# Fitting a nanobody to a DUF4440 protein

This site on a DUF4440 domain-containing protein from Desulfuromonadia mixes hydrophobic side chains with acidic and basic ones. A nanobody must cover the greasy surface while accommodating both kinds of charge. Every structure and outcome here is computed, and none comes from an experiment.

Target sequence: MRSLLALLALLCLAGCSTERRAVEDVMRLREKALATADAPLYASLLSSAYRDKGKDYTAERAELEGMIRGFGPVSYRSLDRTVTVHGADATVAGRYALKVTFRGRPLELAGEETIHLHRETGGWKIVGGL

Starting nanobody: EVQLVESGGGVVQPGGSLRLSCAASGFILGGYDMSWVRQAPGKGPEWVSWIWQHWGITFYADSVKGRFTISRDNSKNTLYLQMNSLRPEDTALYYCARDRYEGDEVVSDYSSQGTLVTVSS

In silico complex, binder last:
């Protein structure tokens, strides 16, 4: 009994650490996509099953692509980040700072976000929160 | 059916305040970029305030910056415009709009009918 529980705890810790890193890699790619105004890269991080606030993948992808074209490069920086992984589901919650240019005007803003991810065959993908 | 219904207009003296409301139905307001637009008699429309759903960023026309505040309450699916220190030149029909990107442009795909704000002694 005790050995089985220790083995299960060890497997969970190794699996959770690996999955947490994979989720963090998605978030790093999102930051890179924003910083380089790479709409295809950003869209590749979205799940085709994306659904949030009444919008599906097609609607959200179009909005994000339009936003990136309208703003150009966006300097996004996570100020703190809590990654929670439960099975094939994950959340990333935290504060962020933005630097963006709109109509030739520089803006510096801060806020909070909670992003939802799901593990798919191709890796972790964003399914909500954007 | 998407609908936007505004309220809160009326007559107010210079220096006064009003709060406009825009109740949304048929969609989740927090998932969309939203704006307040005004049209003064004999003039074209002027976007006075804008809120982007990505990151919750707000913007204001220079003519209202510091006096007007856009906000939303997602639990009530309602957009607000708090208007302080009102001036006679703020007299206009005010309406809310849902915005979306179409290529490199932002367009309004739905708007409310409008509520009249009159600022006069």
């Amino acid at each position: 009994m005790r050995s089985l529980l220790a083995l299960l705890a060890l497997l969970c810790l190794a699996g959770c650490s690996t999955e947490r890193r994979a989720v963090e890699d998605v978030m790093r790619l999102r930051e890179k996509a924003l910083a380089t105004a790479d709409a295809p890269l950003y869209a590749s991080l979205l799940s085709s099953a994306y659904r949030d606030k009444g919008k599906d993948y097609t609607a959200e992808r179009a909005e994000l692509e339009g936003m990136i074209r309208g703003f150009g490069p966006v300097s996004y920086r996570s100020l703190d980040r809590t990654v929670t992984v439960h099975g094939a589901d994950a959340t990333v919650a935290g504060r962020y700072a933005l630097k963006v240019t709109f109509r030739g005007r520089p803006l510096e803003l801060a806020g909070e976000e909670t992003i939802h991810l799901h593990r798919e065959t191709g890796g972790w993908k964003i399914v909500g929160g954007l | 059916e998407v609908q936007l219904v505004e309220s809160g207009g009326g007559v107010v003296q210079p220096g006064g305040s009003l709060r406009l409301s825009c109740a949304a139905s048929g969609f989740i307001l927090g998932g969309y970029d939203m704006s307040w637009v005004r049209q003064a008699p004999g003039k074209g429309p002027e976007w006075v305030s804008w809120i982007w759903q990505h990151w919750g960023i707000t913007f204001y026309a220079d003519s209202v910056k510091g006096r007007f505040t856009i906000s939303r309450d997602n639990s009530k699916n309602t957009l607000y415009l708090q208007m302080n220190s009102l001036r006679p030149e703020d007299t206009a029909l005010y309406y809310c709009a849902r915005d979306r990107y179409e290529g490199d442009e932002v367009v309004s795909d739905y708007s409310s009918q409008g509520t009249l704000v009159t600022v006069s002694s």

Numbering is sequential along each chain, without an antibody scheme. All substitutions are in the binder.

## W52→S and Q53→S

W52 rests against target F71, while Q53 only grazes the target. What happens when both shrink to serine?

Result: The variant is expected to be a much stronger binder and becomes the running best. Neither serine makes much contact, but binder F59 gains target R103. Relief of crowding is a plausible reason.

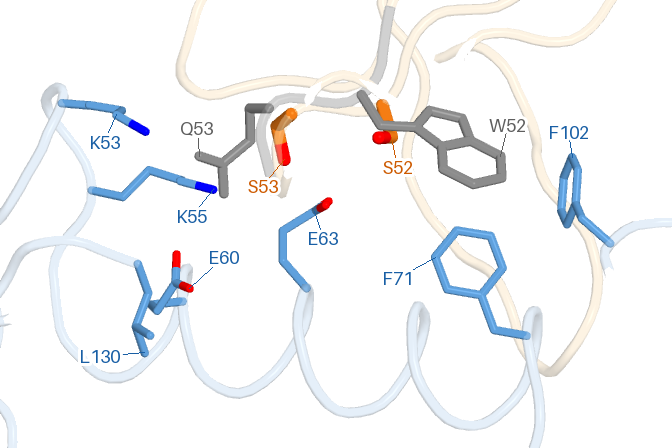
W52→S and Q53→S near target K55, E63 and F71, with old side chains gray, new ones orange and target residues blue. Each close-up shows one of several predicted models, with close polar atoms joined by dashes; a bond that most other predictions lack is treated as absent in the text.

## D33→N, S53→Q and I57→V

D33 lies near target E63, S53 skims target K55 and E63, and I57 touches target F71 and L109. How do asparagine, glutamine and valine fare in their places?

Result: A stronger binder is expected, and all three carry forward. N33 hydrogen-bonds to target E63, probably easing charge repulsion. Q53 hydrogen-bonds to target K55, E60 and the L130 backbone, while V57 keeps isoleucine's partners. The credit cannot be divided.

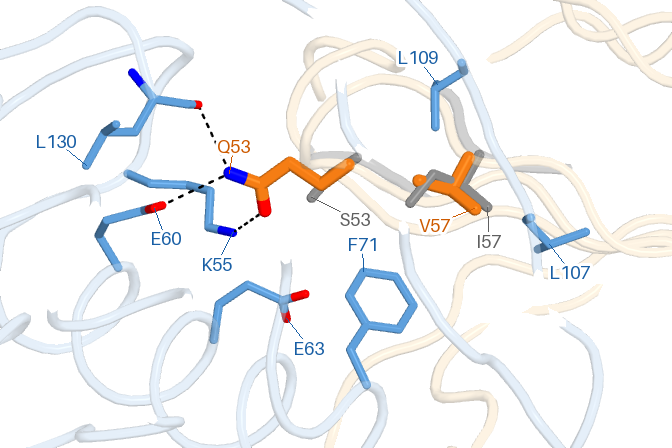
I57→V and S53→Q with target K55, E60, F71, L109 and L130.

## I28→Y and V57→K

I28 contacts target K53, and V57 meets target F71 and L109. What follows from tyrosine and lysine here?

Result: Predicted binding is far weaker, so the running best stays. No reliable pose emerges. A charge among hydrophobic residues may be costly, though tyrosine could also contribute.

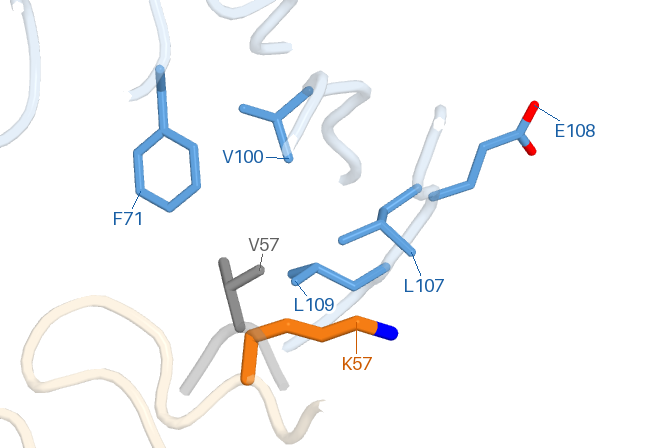
V57→K beside target F71, V100 and L109.

## Q53→S and G103→I

Q53 hydrogen-bonds to target K55, E60 and L130, while G103 brushes target G66 and R69. What do serine and isoleucine change?

Result: Expected binding is about the same, and neither is kept. S53 hydrogen-bonds to target E63 as binder N33 loses that bond, and I103 makes little contact. Glutamine's network appears replaceable.

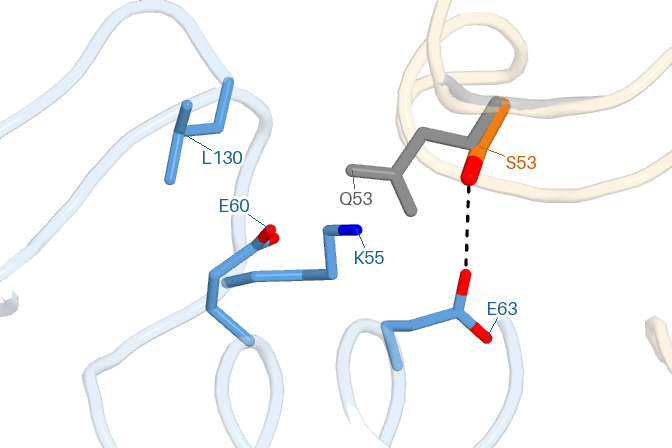
Q53→S among target K55, E60, E63 and L130.

## Y101→K

Y101 lies on the target helix at E63, G66 and M67. How does lysine compare?

Result: This variant is expected to be a far weaker binder and is dropped. K101 retains only target G66, and binder W47 and D104 lose contacts too. A flexible, charged chain probably covers this surface less well than a ring.

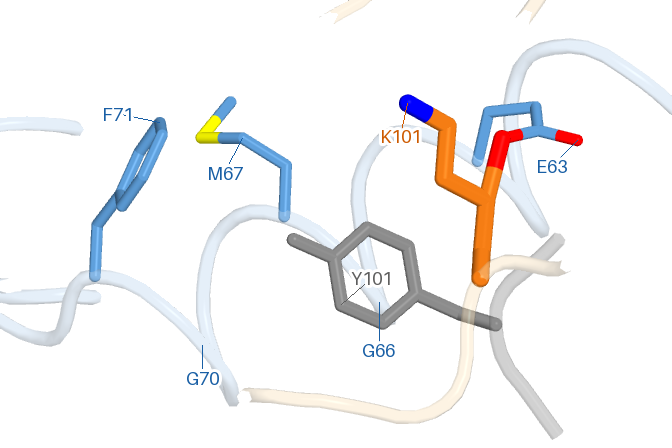
Y101→K against target E63, G66 and M67.

## N33→S

N33 hydrogen-bonds to target E63. What does a shorter polar side chain do?

Result: Predicted binding hardly changes, and N33 stays. Serine has no lasting contact, which suggests that the hydrogen bond itself contributes little.

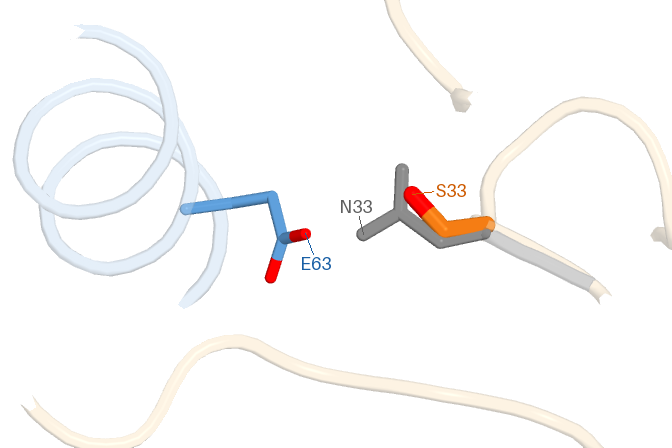
N33→S opposite target E63.

## G31→N, N33→L and V57→A

G31's backbone hydrogen-bonds to target K55, N33 bonds to target E63, and V57 touches target F71 and L109. What if all three change?

Result: A much weaker binder is expected, and the set is discarded. Without a dependable pose, contacts cannot explain why. Lost glycine flexibility, leucine beside a charge and reduced packing are all possibilities.

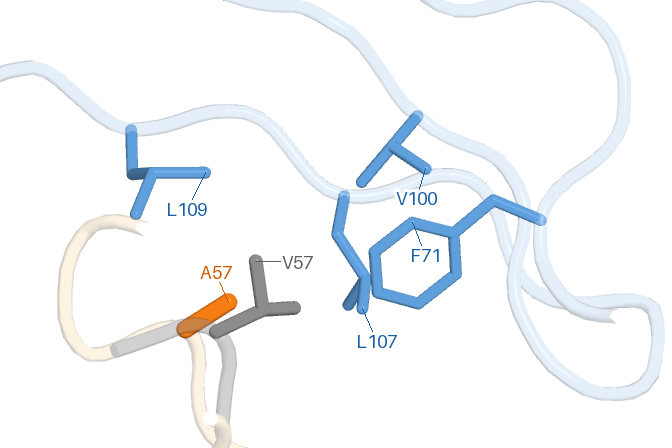
V57→A near target F71 and L109, with the variant laid onto the earlier design's pose.

## S52→W and Q53→Y

S52 scarcely reaches target F71, and Q53 bonds to target K55, E60 and L130. How does an aromatic pair fare?

Result: Binding is predicted to be far weaker, leaving the running best in place. W52 contacts target M67 and F71, and Y53 bonds to target E60. However, binder H54 loses target E60, L64 and M67, suggesting that the added bulk displaces it.

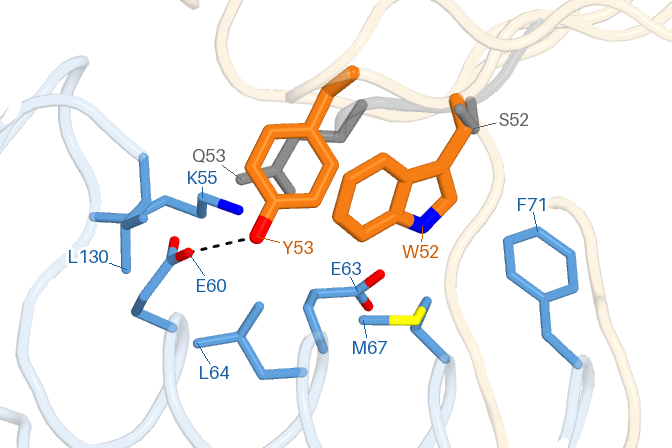
S52→W and Q53→Y with target E60, E63, M67 and F71.

## R100→S

Binder R100 only brushes target E63. Does replacing it with serine matter?

Result: The variant is expected to bind about equally well and is not adopted. S100 has no persistent partner, and binder W47 loses target R103. The arginine appears peripheral.

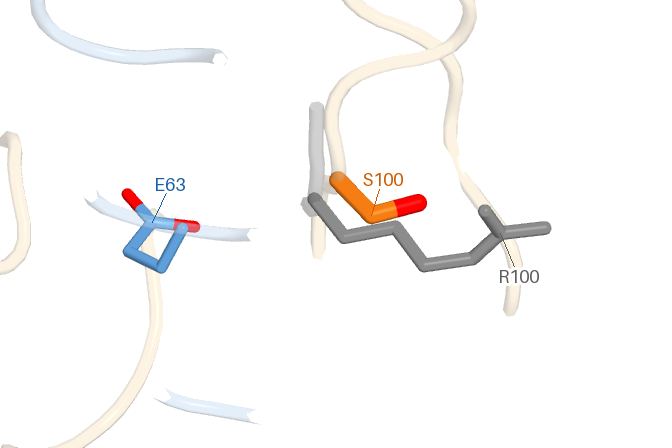
R100→S near target E63.

## W55→L

W55 nestles among target L34, M67, F71, V74, Y76, Y96 and L98. What happens with the smaller leucine?

Result: Similar binding is expected, and W55 remains. Leucine keeps target L34, Y76, Y96 and L98 and adds a backbone hydrogen bond to Y96, while binder V57 gains target V100. These gains may offset the lost ring.

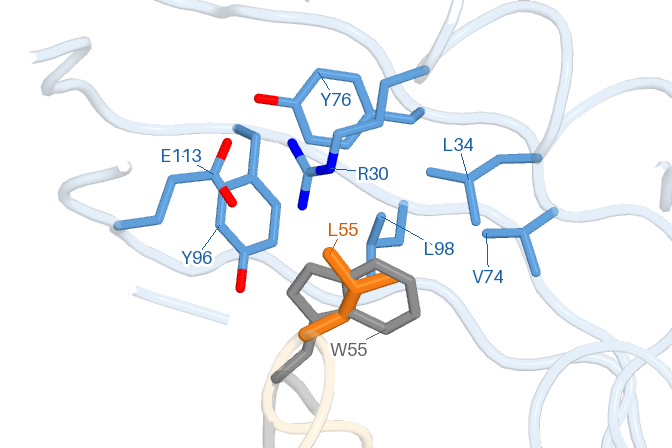
W55→L amid target L34, Y76, Y96 and L98.

## G31→Q, Y32→K and Q53→I

G31, Y32 and Q53 all engage target K55, with Q53 also bonding to target E60 and L130. What comes of replacing them together?

Result: This combination is expected to be a much weaker binder and is set aside. Q31 bonds to the target K53 backbone, K32 has no stable contact, and I53 leans on target E63. Q53's hydrogen bonds vanish, as do those of binder N33 and H54, and this collective loss may explain the drop.

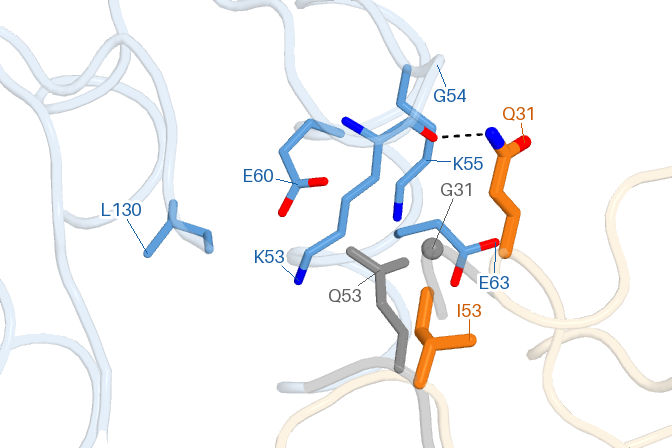
G31→Q and Q53→I beside target K53, K55, E60 and E63.

## Y101→W

Y101 covers target E63, G66 and M67. How does a larger ring compare?

Result: Tryptophan is expected to give a stronger binder, and this becomes the running best. W101 hydrogen-bonds to target E63, keeps G66 and M67, and extends to G70, F71 and F102. Its indole probably suits this mixed surface by pairing a broad face with a hydrogen-bond donor.

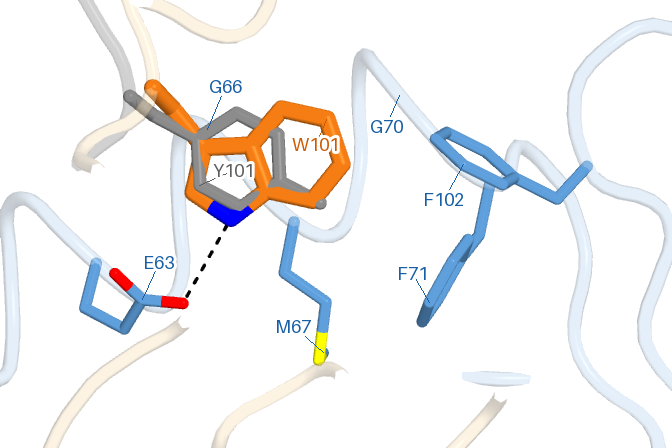
Y101→W with target E63, M67, G70, F71 and F102.

## Y32→E

Y32 lies against target K55. What does an opposite charge do beside that lysine?

Result: Expected binding is essentially unchanged, and Y32 is retained. E32 only skims the lysine and forms no salt bridge, so the position appears tolerant.

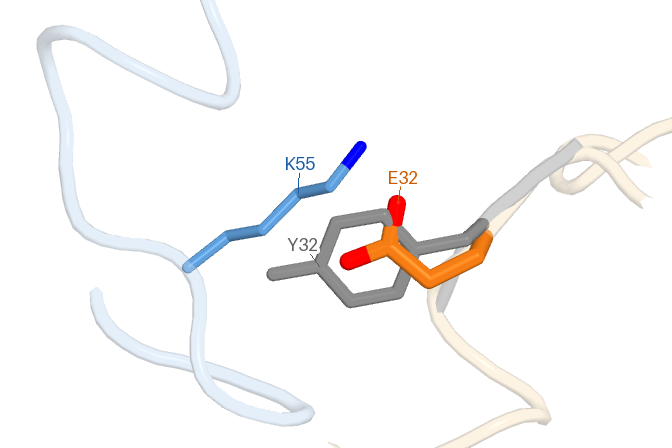
Y32→E next to target K55.

## V57→P and F59→M

V57 touches target F71, V100 and L109, while F59 meets target F102, R103 and R105. How do proline and methionine fare?

Result: A far weaker binder is predicted, and neither carries forward. P57 loses target V100, M59 trades target R103 for L107, and binder Q53 loses its bond to target L130. These modest shifts do not fully explain the drop, though proline might strain the backbone.

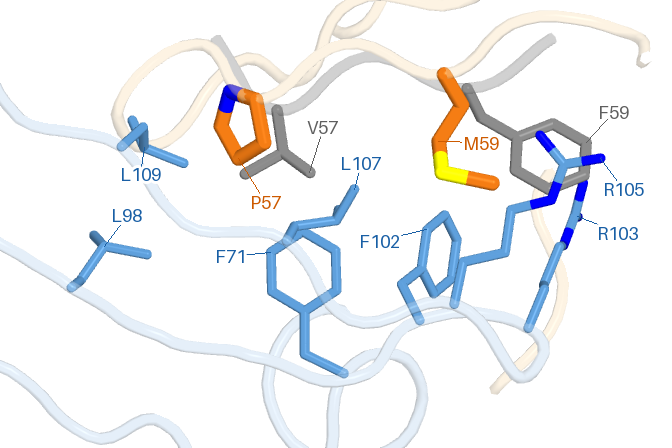
V57→P and F59→M near target F71, F102, R105 and L109.

## I28→W and W50→L

I28 contacts target K53, and W50 contacts target F71 and F102. What if the first grows and the second shrinks?

Result: The variant is expected to be a weaker binder, so the running best stands. W28 keeps target K53, but L50 makes no lasting contact, and binder F59 shifts from target R103 and R105 toward F71. Lost aromatic packing is a plausible cause, although neither substitution is tested alone.

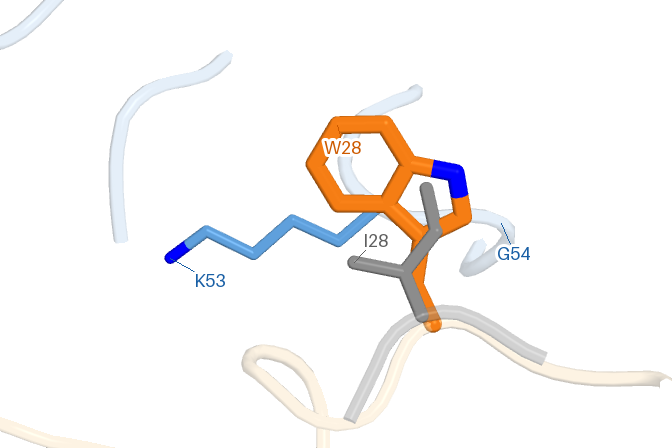
I28→W beside target K53 and G54.

## The resulting design

The overall best carries D33→N, W52→S, I57→V and Y101→W, and is expected to be a much stronger binder than the start.

Final sequence: EVQLVESGGGVVQPGGSLRLSCAASGFILGGYNMSWVRQAPGKGPEWVSWISQHWGVTFYADSVKGRFTISRDNSKNTLYLQMNSLRPEDTALYYCARDRWEGDEVVSDYSSQGTLVTVSS

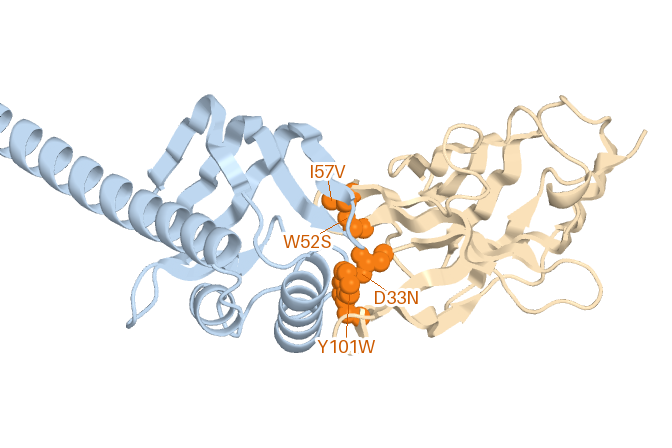
The final complex, with the target pale blue, the binder pale orange and side chains that differ from the start as orange spheres.

## What does this target want?

The predictions favor hydrophobic coverage around target M67, F71 and F102, supplied by binder W50, W55, V57, F59 and W101. Tryptophan at 101 has the clearest individual support, while position 55 also accepts leucine.

At the polar edge, they favor a neutral polar residue at binder position 33, facing target E63, and a small residue at 52 alongside glutamine or serine at 53. That arrangement seems to leave binder H54 free to bond to target E60. Binder positions 32 and 100 appear more permissive.

The predictions disfavor lysine at 101. With less certainty, because the substitutions come in groups, they also disfavor paired aromatics at 52 and 53, replacing G31, shrinking W50, and lysine, alanine or proline at 57.